The target was a FixJ family two-component response regulator from Paraburkholderia, possibly a single domain of it.

Target sequence: MNKQSLASDLMSSRSPSQRQPRASVSGIVWIVDDDESSRLALESLVQSLGYSTETYSLPSDYLAARASHLRTENGVLLSDVRMPGMSGLELLDRLVALGAAPPTIFVSAFPSDALRAQVQSSTAITLLDKPVDAALLKRALGNVGI

Starting antibody Fv, numbered sequentially along each chain: VH: QVQLQESGPGLVKPSETLSLTCTVSGFSVSDSSWHWVRQAPGKGLEWLGVIYTSGSTNYNTPFTSRLTISVDTSKNQFSLKLSSVTAADTAVYYCARGNFGGFAHWGQGTLVTVSS VL: EIVLTQSPDFQSVTPKEKVTITCRASQSVYIMLHWYQQKPDQSPKLLIKHASTLMSGIPSRFSGSGSGTDFTLTINSLEAEDAATYYCQQSNAYPWTFGQGTKLEIK

Folding the sequences together gives this model.
Amino acid sequence: MNKQSLASDLMSSRSPSQRQPRASVSGIVWIVDDDESSRLALESLVQSLGYSTETYSLPSDYLAARASHLRTENGVLLSDVRMPGMSGLELLDRLVALGAAPPTIFVSAFPSDALRAQVQSSTAITLLDKPVDAALLKRALGNVGI
Amino acid sequence: QVQLQESGPGLVKPSETLSLTCTVSGFSVSDSSWHWVRQAPGKGLEWLGVIYTSGSTNYNTPFTSRLTISVDTSKNQFSLKLSSVTAADTAVYYCARGNFGGFAHWGQGTLVTVSS
Amino acid sequence: EIVLTQSPDFQSVTPKEKVTITCRASQSVYIMLHWYQQKPDQSPKLLIKHASTLMSGIPSRFSGSGSGTDFTLTINSLEAEDAATYYCQQSNAYPWTFGQGTKLEIK
């Protein structure tokens, strides 16, 4: 088994904050979702649309990356709304307060009318229902122009 | 359908506090962000601030020391208090609901005149 | 603070002509730019959100374009009821700001 080899590869790889852009990429999509299955599905979908990705299982880790390393990148935040500890809406509010909020698309499974209204009142671009429709996501990302 | 209605005194004396209320119908005040926007006579629109569902607020820079926006869930209202007013605060005041960064729902507006 | 500068400040236009109003942001707002129409003694009316998304019930002669710092509102065949003042507004950074307005008058 390649656990030592995998660990060595991970230690030698560039951190997300030092990612080298690929030639002709459309931009980066930051994915924040506490559910591994959903996070991997979103990453696969976004990559199939031709975007680079970085994923986070904890919204606090994403917030710290944006706050501590204040990097200017052309990208979109794709975030779940309901997450333990810090909701996607709280994450966005904190990013806006820091002046570090990218264009943001929320995703949610089974959103209630109240959740839809709360997301609608935020600075997000839109809310997409899980499972995410590839055509709707492609359109939303294309409209941002990253 | 969501409806917003501003209410409050139309005349306020200088140095006093301007106090307005926005009554929300057709929607719960607890489930949205709420904004105040004003327009001096013959002038453009000026954003004053917002209150979010969390209770967090953000105020436009010149108003940070004078402006308070708050929510009263029992009456389904939100309010604006602007202290130490001068004639420069004479304007039509609008309440508005946020919609992905824009304002799709507005009150009718109420003129507040600051005069001795 | 992000300053939005509209052009022109005022325009008198013949019905059926094409009208173009521009909004330039002092720094990038991505697509977080919205357009409003305001008629005298009325509340502003949201026409377009996120640079190019036409709101429900708004006539298709209205369109918006742009991203980043340069945005355009277009009225392709002006109608008499389009006489109004038009504002752009950004929601990318606090404080949120409006352009100074463009007053459109029909000849």

Every structure and every effect on binding described here was predicted by computation, not measured.

The first variant carried VL I31T, in CDR-L1, where Ile31 rested against target Asn143 and Val144. Its predicted affinity fell sharply, and the parent sequence was kept. No reliable binding pose emerged, but a smaller, polar side chain was probably a poor partner for the target's hydrophobic Val144.

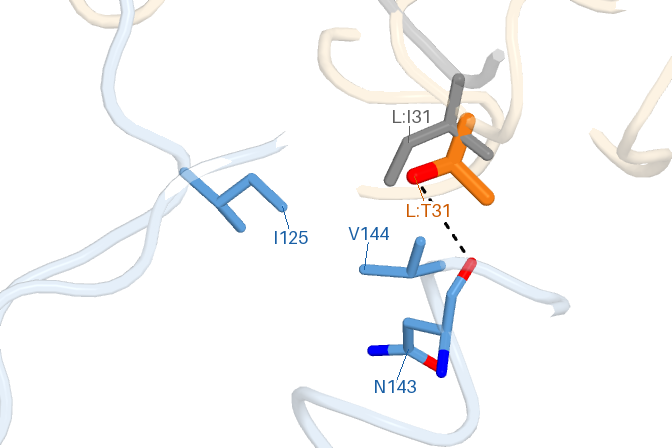
VL I31T, with the old side chain in gray, the new one in orange and target Ile125, Asn143 and Val144 in blue. In every panel, a dashed line is a polar contact in that particular model; the text goes by what most predictions agree on, which may be fewer bonds.

VH G98L replaced a CDR-H3 glycine that only grazed target Gln120 and Ser121. Were it adopted, the prediction ran, the target would be held far more tightly, so this became the parent sequence. Leucine packed against target Ser121 and Ser122, probably filling empty space. Elsewhere, VH Asp31 reached target Ala114 and Gln118, and VH Tyr52 reached target Asp93, while VH Ser33 and Asn99 lost some contacts.

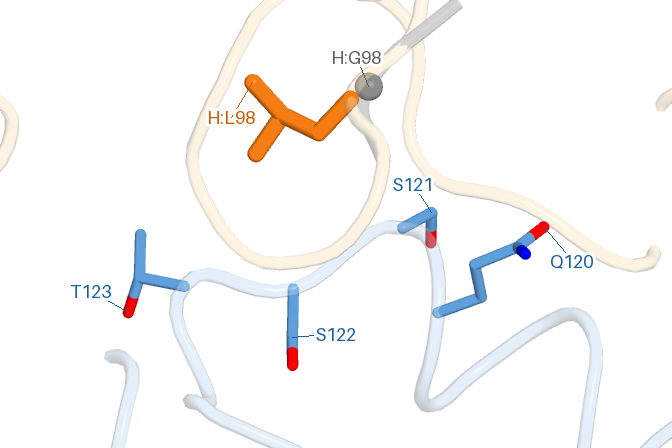
VH G98L beside target Gln120, Ser121, Ser122 and Thr123.

VH L98I exchanged that leucine, lying on target Ser121 and Ser122, for its isomer. With isoleucine in place, modelled binding was about the same, and leucine stayed. Isoleucine kept only the Ser121 contact, suggesting that hydrophobic bulk mattered more than exact shape.

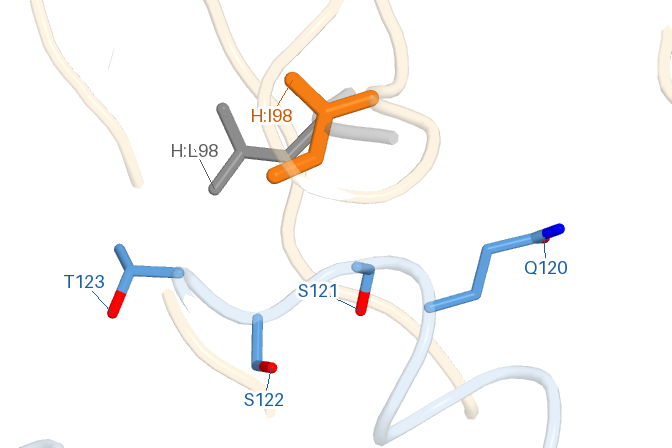
VH L98I with the target stretch from Gln120 to Thr123.

In VH D31Y/VL I31V, the original CDR-H1 aspartate touched target Ala114 and shared a backbone hydrogen bond with Gln118, while the isoleucine touched target Val144. Computed affinity stayed level, and neither replacement was retained. Tyrosine preserved the aspartate's contacts, plausibly because a backbone bond needs no particular side chain. Valine only brushed the target but, unlike threonine, kept the position nonpolar.

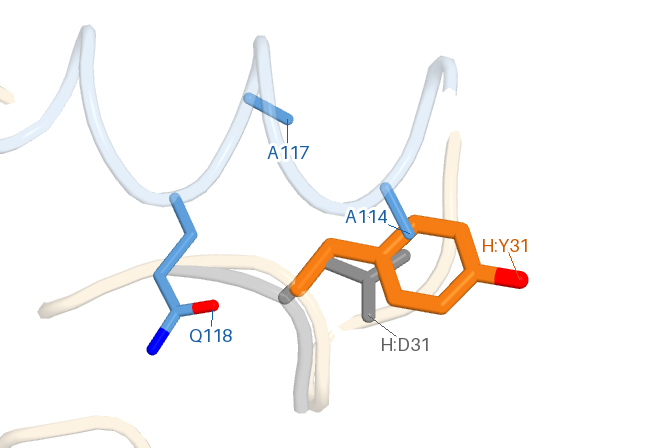
VH D31Y near target Ala114, Ala117 and Gln118.

VH R97W/VL I31Y changed the same isoleucine along with a CDR-H3 arginine, which lay against target Ser121 and hydrogen-bonded to Gln120 and the Ala117 backbone. Adopting the pair was expected to loosen the hold on the target greatly, and it was set aside. Tryptophan still met target Ser121 and tyrosine met Val144, but VH Asp31 lost its contacts and nearby hydrogen bonds rearranged. Either large ring may have shifted the fit.

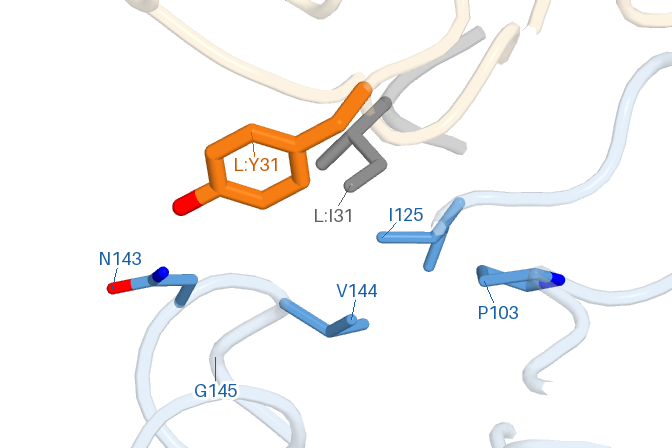
VL I31Y among target Pro103, Ile125, Asn143 and Val144.

VL A93I enlarged a CDR-L3 alanine that scarcely reached target Val96 and Gly99. With this replacement, predicted binding matched that of the parent sequence, which was retained. Isoleucine settled against target Gly99, a contact apparently too peripheral to matter.

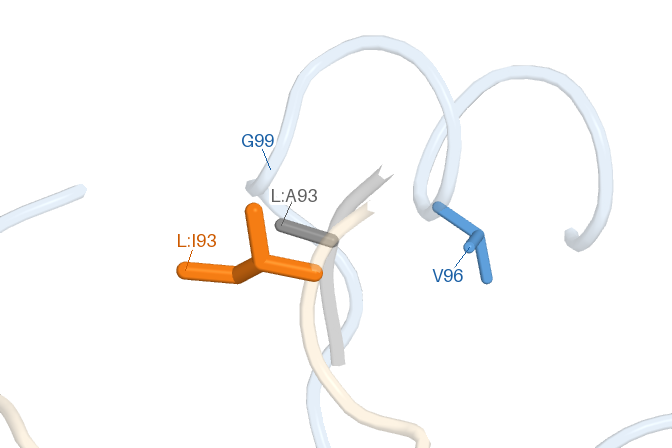
VL A93I next to target Val96 and Gly99.

VH R97V removed the arginine that contacted target Ala117, Gln120 and Ser121. For this variant, modelled affinity held steady, and the parent sequence stood. Valine made no hydrogen bonds to the target and only skimmed Ser121, so the arginine's bonds seemed to bring little net benefit.

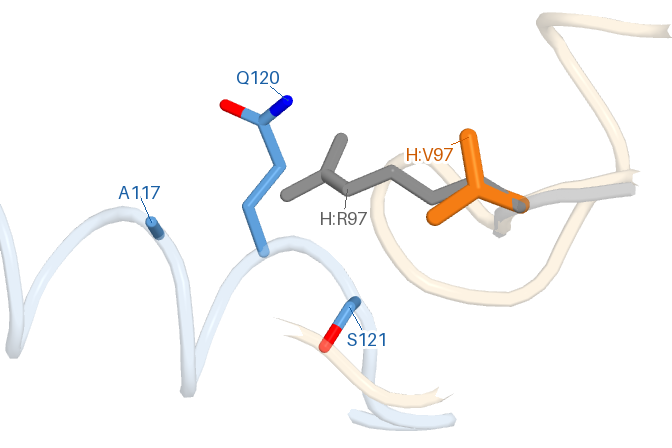
VH R97V with target Ala117, Gln120 and Ser121.

VH N99D put a charge on a CDR-H3 residue that leaned on target Gln120. If it were adopted, the target was predicted to be held more tightly, and it joined the parent sequence. Aspartate kept the packing and hydrogen-bonded to target Gln120, which lost its bond to VH Arg97. The carboxylate was probably a better acceptor for the glutamine's amide.

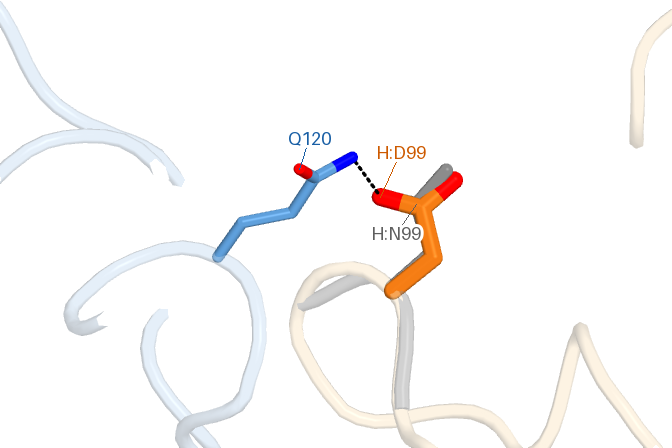
VH N99D beside target Gln120.

VH F100T replaced a CDR-H3 phenylalanine that spread across target Val119, Gln120 and Ala124 through Leu127. With threonine there, computed binding was far weaker, so phenylalanine remained. Threonine kept the backbone hydrogen bond to target Gln120 but no longer reached Val119, Thr126 or Leu127. VH Asp31 also lost its contacts, and VH Asp99 its hydrogen bond. The ring's broad nonpolar surface likely anchored the loop.

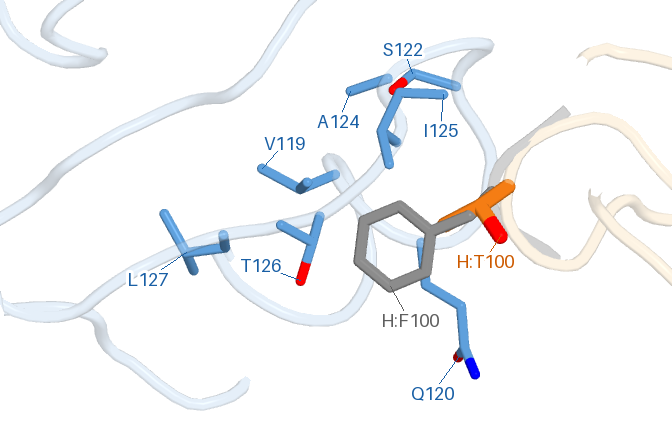
VH F100T against target Val119, Gln120 and Ala124 through Leu127.

VH R97H/VL Y30M altered the arginine, now contacting target Ala117 and Ser121, and a CDR-L1 tyrosine lying on target Pro102 and Pro103. Predicted affinity fell relative to the parent sequence, and the pair was dropped. Methionine still covered the prolines, whereas histidine barely reached target Ser121. Since valine had shed the arginine's contacts harmlessly, the contacts did not readily explain the decline.

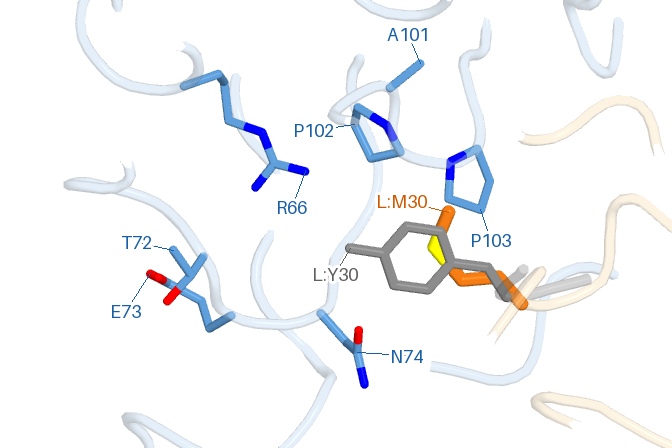
VL Y30M near target Ala101, Pro102 and Pro103.

VH Y52L/VL Y30S replaced two tyrosines, one in CDR-H2 against target Asp93 and the other on target Pro102 and Pro103. Adopting both was expected to tighten the hold on the target, and both entered the parent sequence. Leucine maintained the contact with target Asp93, while serine only grazed Pro103. No new contact accounted for the gain, and neither replacement could be credited alone.

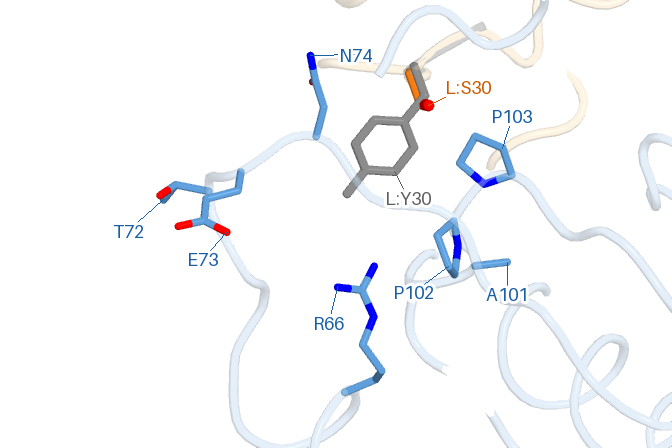
VL Y30S near target Ala101, Pro102 and Pro103.

VH D99S/G101I changed the aspartate bonded to target Gln120 and a CDR-H3 glycine whose backbone bonded to that of target Ser122. With both in place, modelled binding was much weaker, and neither was kept. Those hydrogen bonds disappeared, although isoleucine touched target Thr123 and VH Arg97 regained its bond to target Gln120. Loss of the carboxylate, of glycine's backbone freedom, or of both may have been responsible.

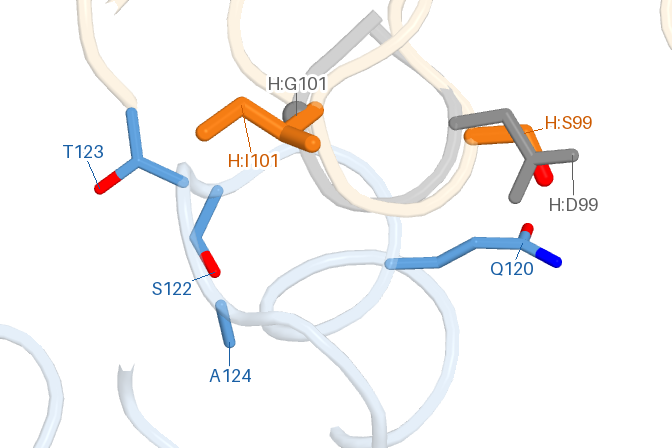
VH D99S/G101I with target Gln120, Ser122, Thr123 and Ala124.

VH L52E placed an acid where leucine touched target Asp93. For this variant, computed affinity was essentially unchanged, and leucine was kept. Glutamate still packed against that aspartate despite their like charges, perhaps because solvent exposure softened the repulsion.

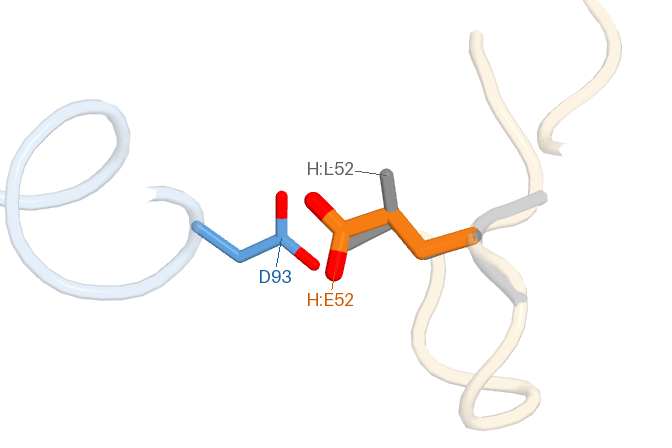
VH L52E beside target Asp93.

VH L98D/VL S91G replaced the leucine on target Ser121 and Ser122 and a CDR-L3 serine in faint contact with target Val96 and Thr123. Had the pair been adopted, the predicted hold on the target would have been far weaker, so the parent sequence stood. No dependable pose was obtained. Burying a charge in place of leucine was a plausible cause, though the glycine's effect could not be separated.

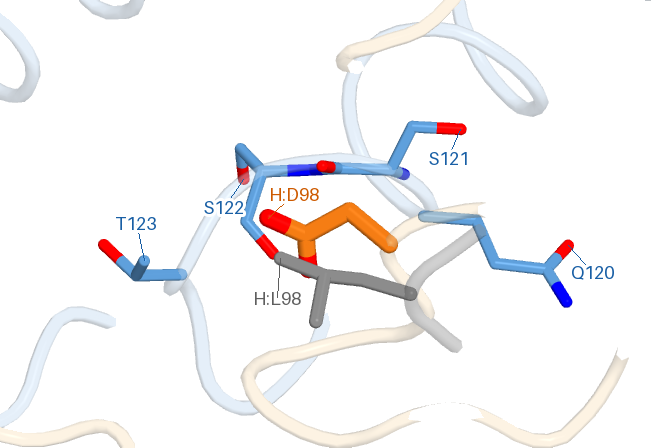
VH L98D with the target stretch from Gln120 to Thr123.

The best design overall combined VH Y52L/G98L/N99D with VL Y30S and was predicted to bind far better than the start.

Final sequence: VH: QVQLQESGPGLVKPSETLSLTCTVSGFSVSDSSWHWVRQAPGKGLEWLGVILTSGSTNYNTPFTSRLTISVDTSKNQFSLKLSSVTAADTAVYYCARLDFGGFAHWGQGTLVTVSS VL: EIVLTQSPDFQSVTPKEKVTITCRASQSVSIMLHWYQQKPDQSPKLLIKHASTLMSGIPSRFSGSGSGTDFTLTINSLEAEDAATYYCQQSNAYPWTFGQGTKLEIK

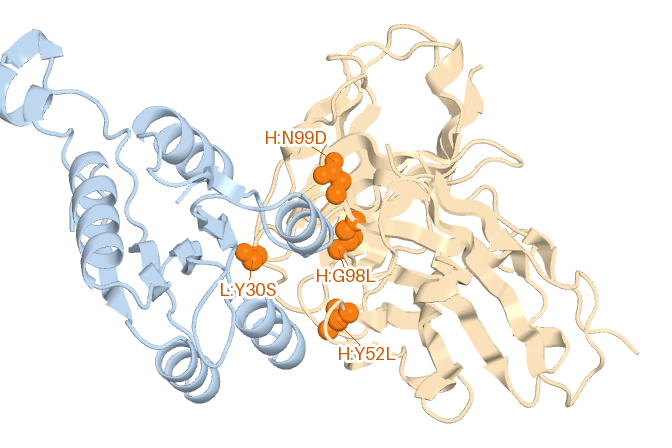
The whole final complex, with the target in pale blue, the binder in pale orange and side chains that differ from the start as orange spheres.

The predictions favored an interface carried by CDR-H3 along target Val119 through Leu127. They preferred leucine or isoleucine at VH 98, aspartate at VH 99 to bond with target Gln120, and the large nonpolar ring of phenylalanine at VH 100. Glycine at VH 101 appeared worth keeping, though it was only replaced in a pair. At VL 31, facing target Val144, they favored an aliphatic side chain such as isoleucine or valine. VH Leu52 and VL Ser30 were preferred together over the tyrosines, while VH 31 and VL 93 tolerated change. The predictions argued against threonine at VL 31 or VH 100 and, less certainly because the replacements were paired, against an acid at VH 98 and aromatic rings at VH 97 or VL 31.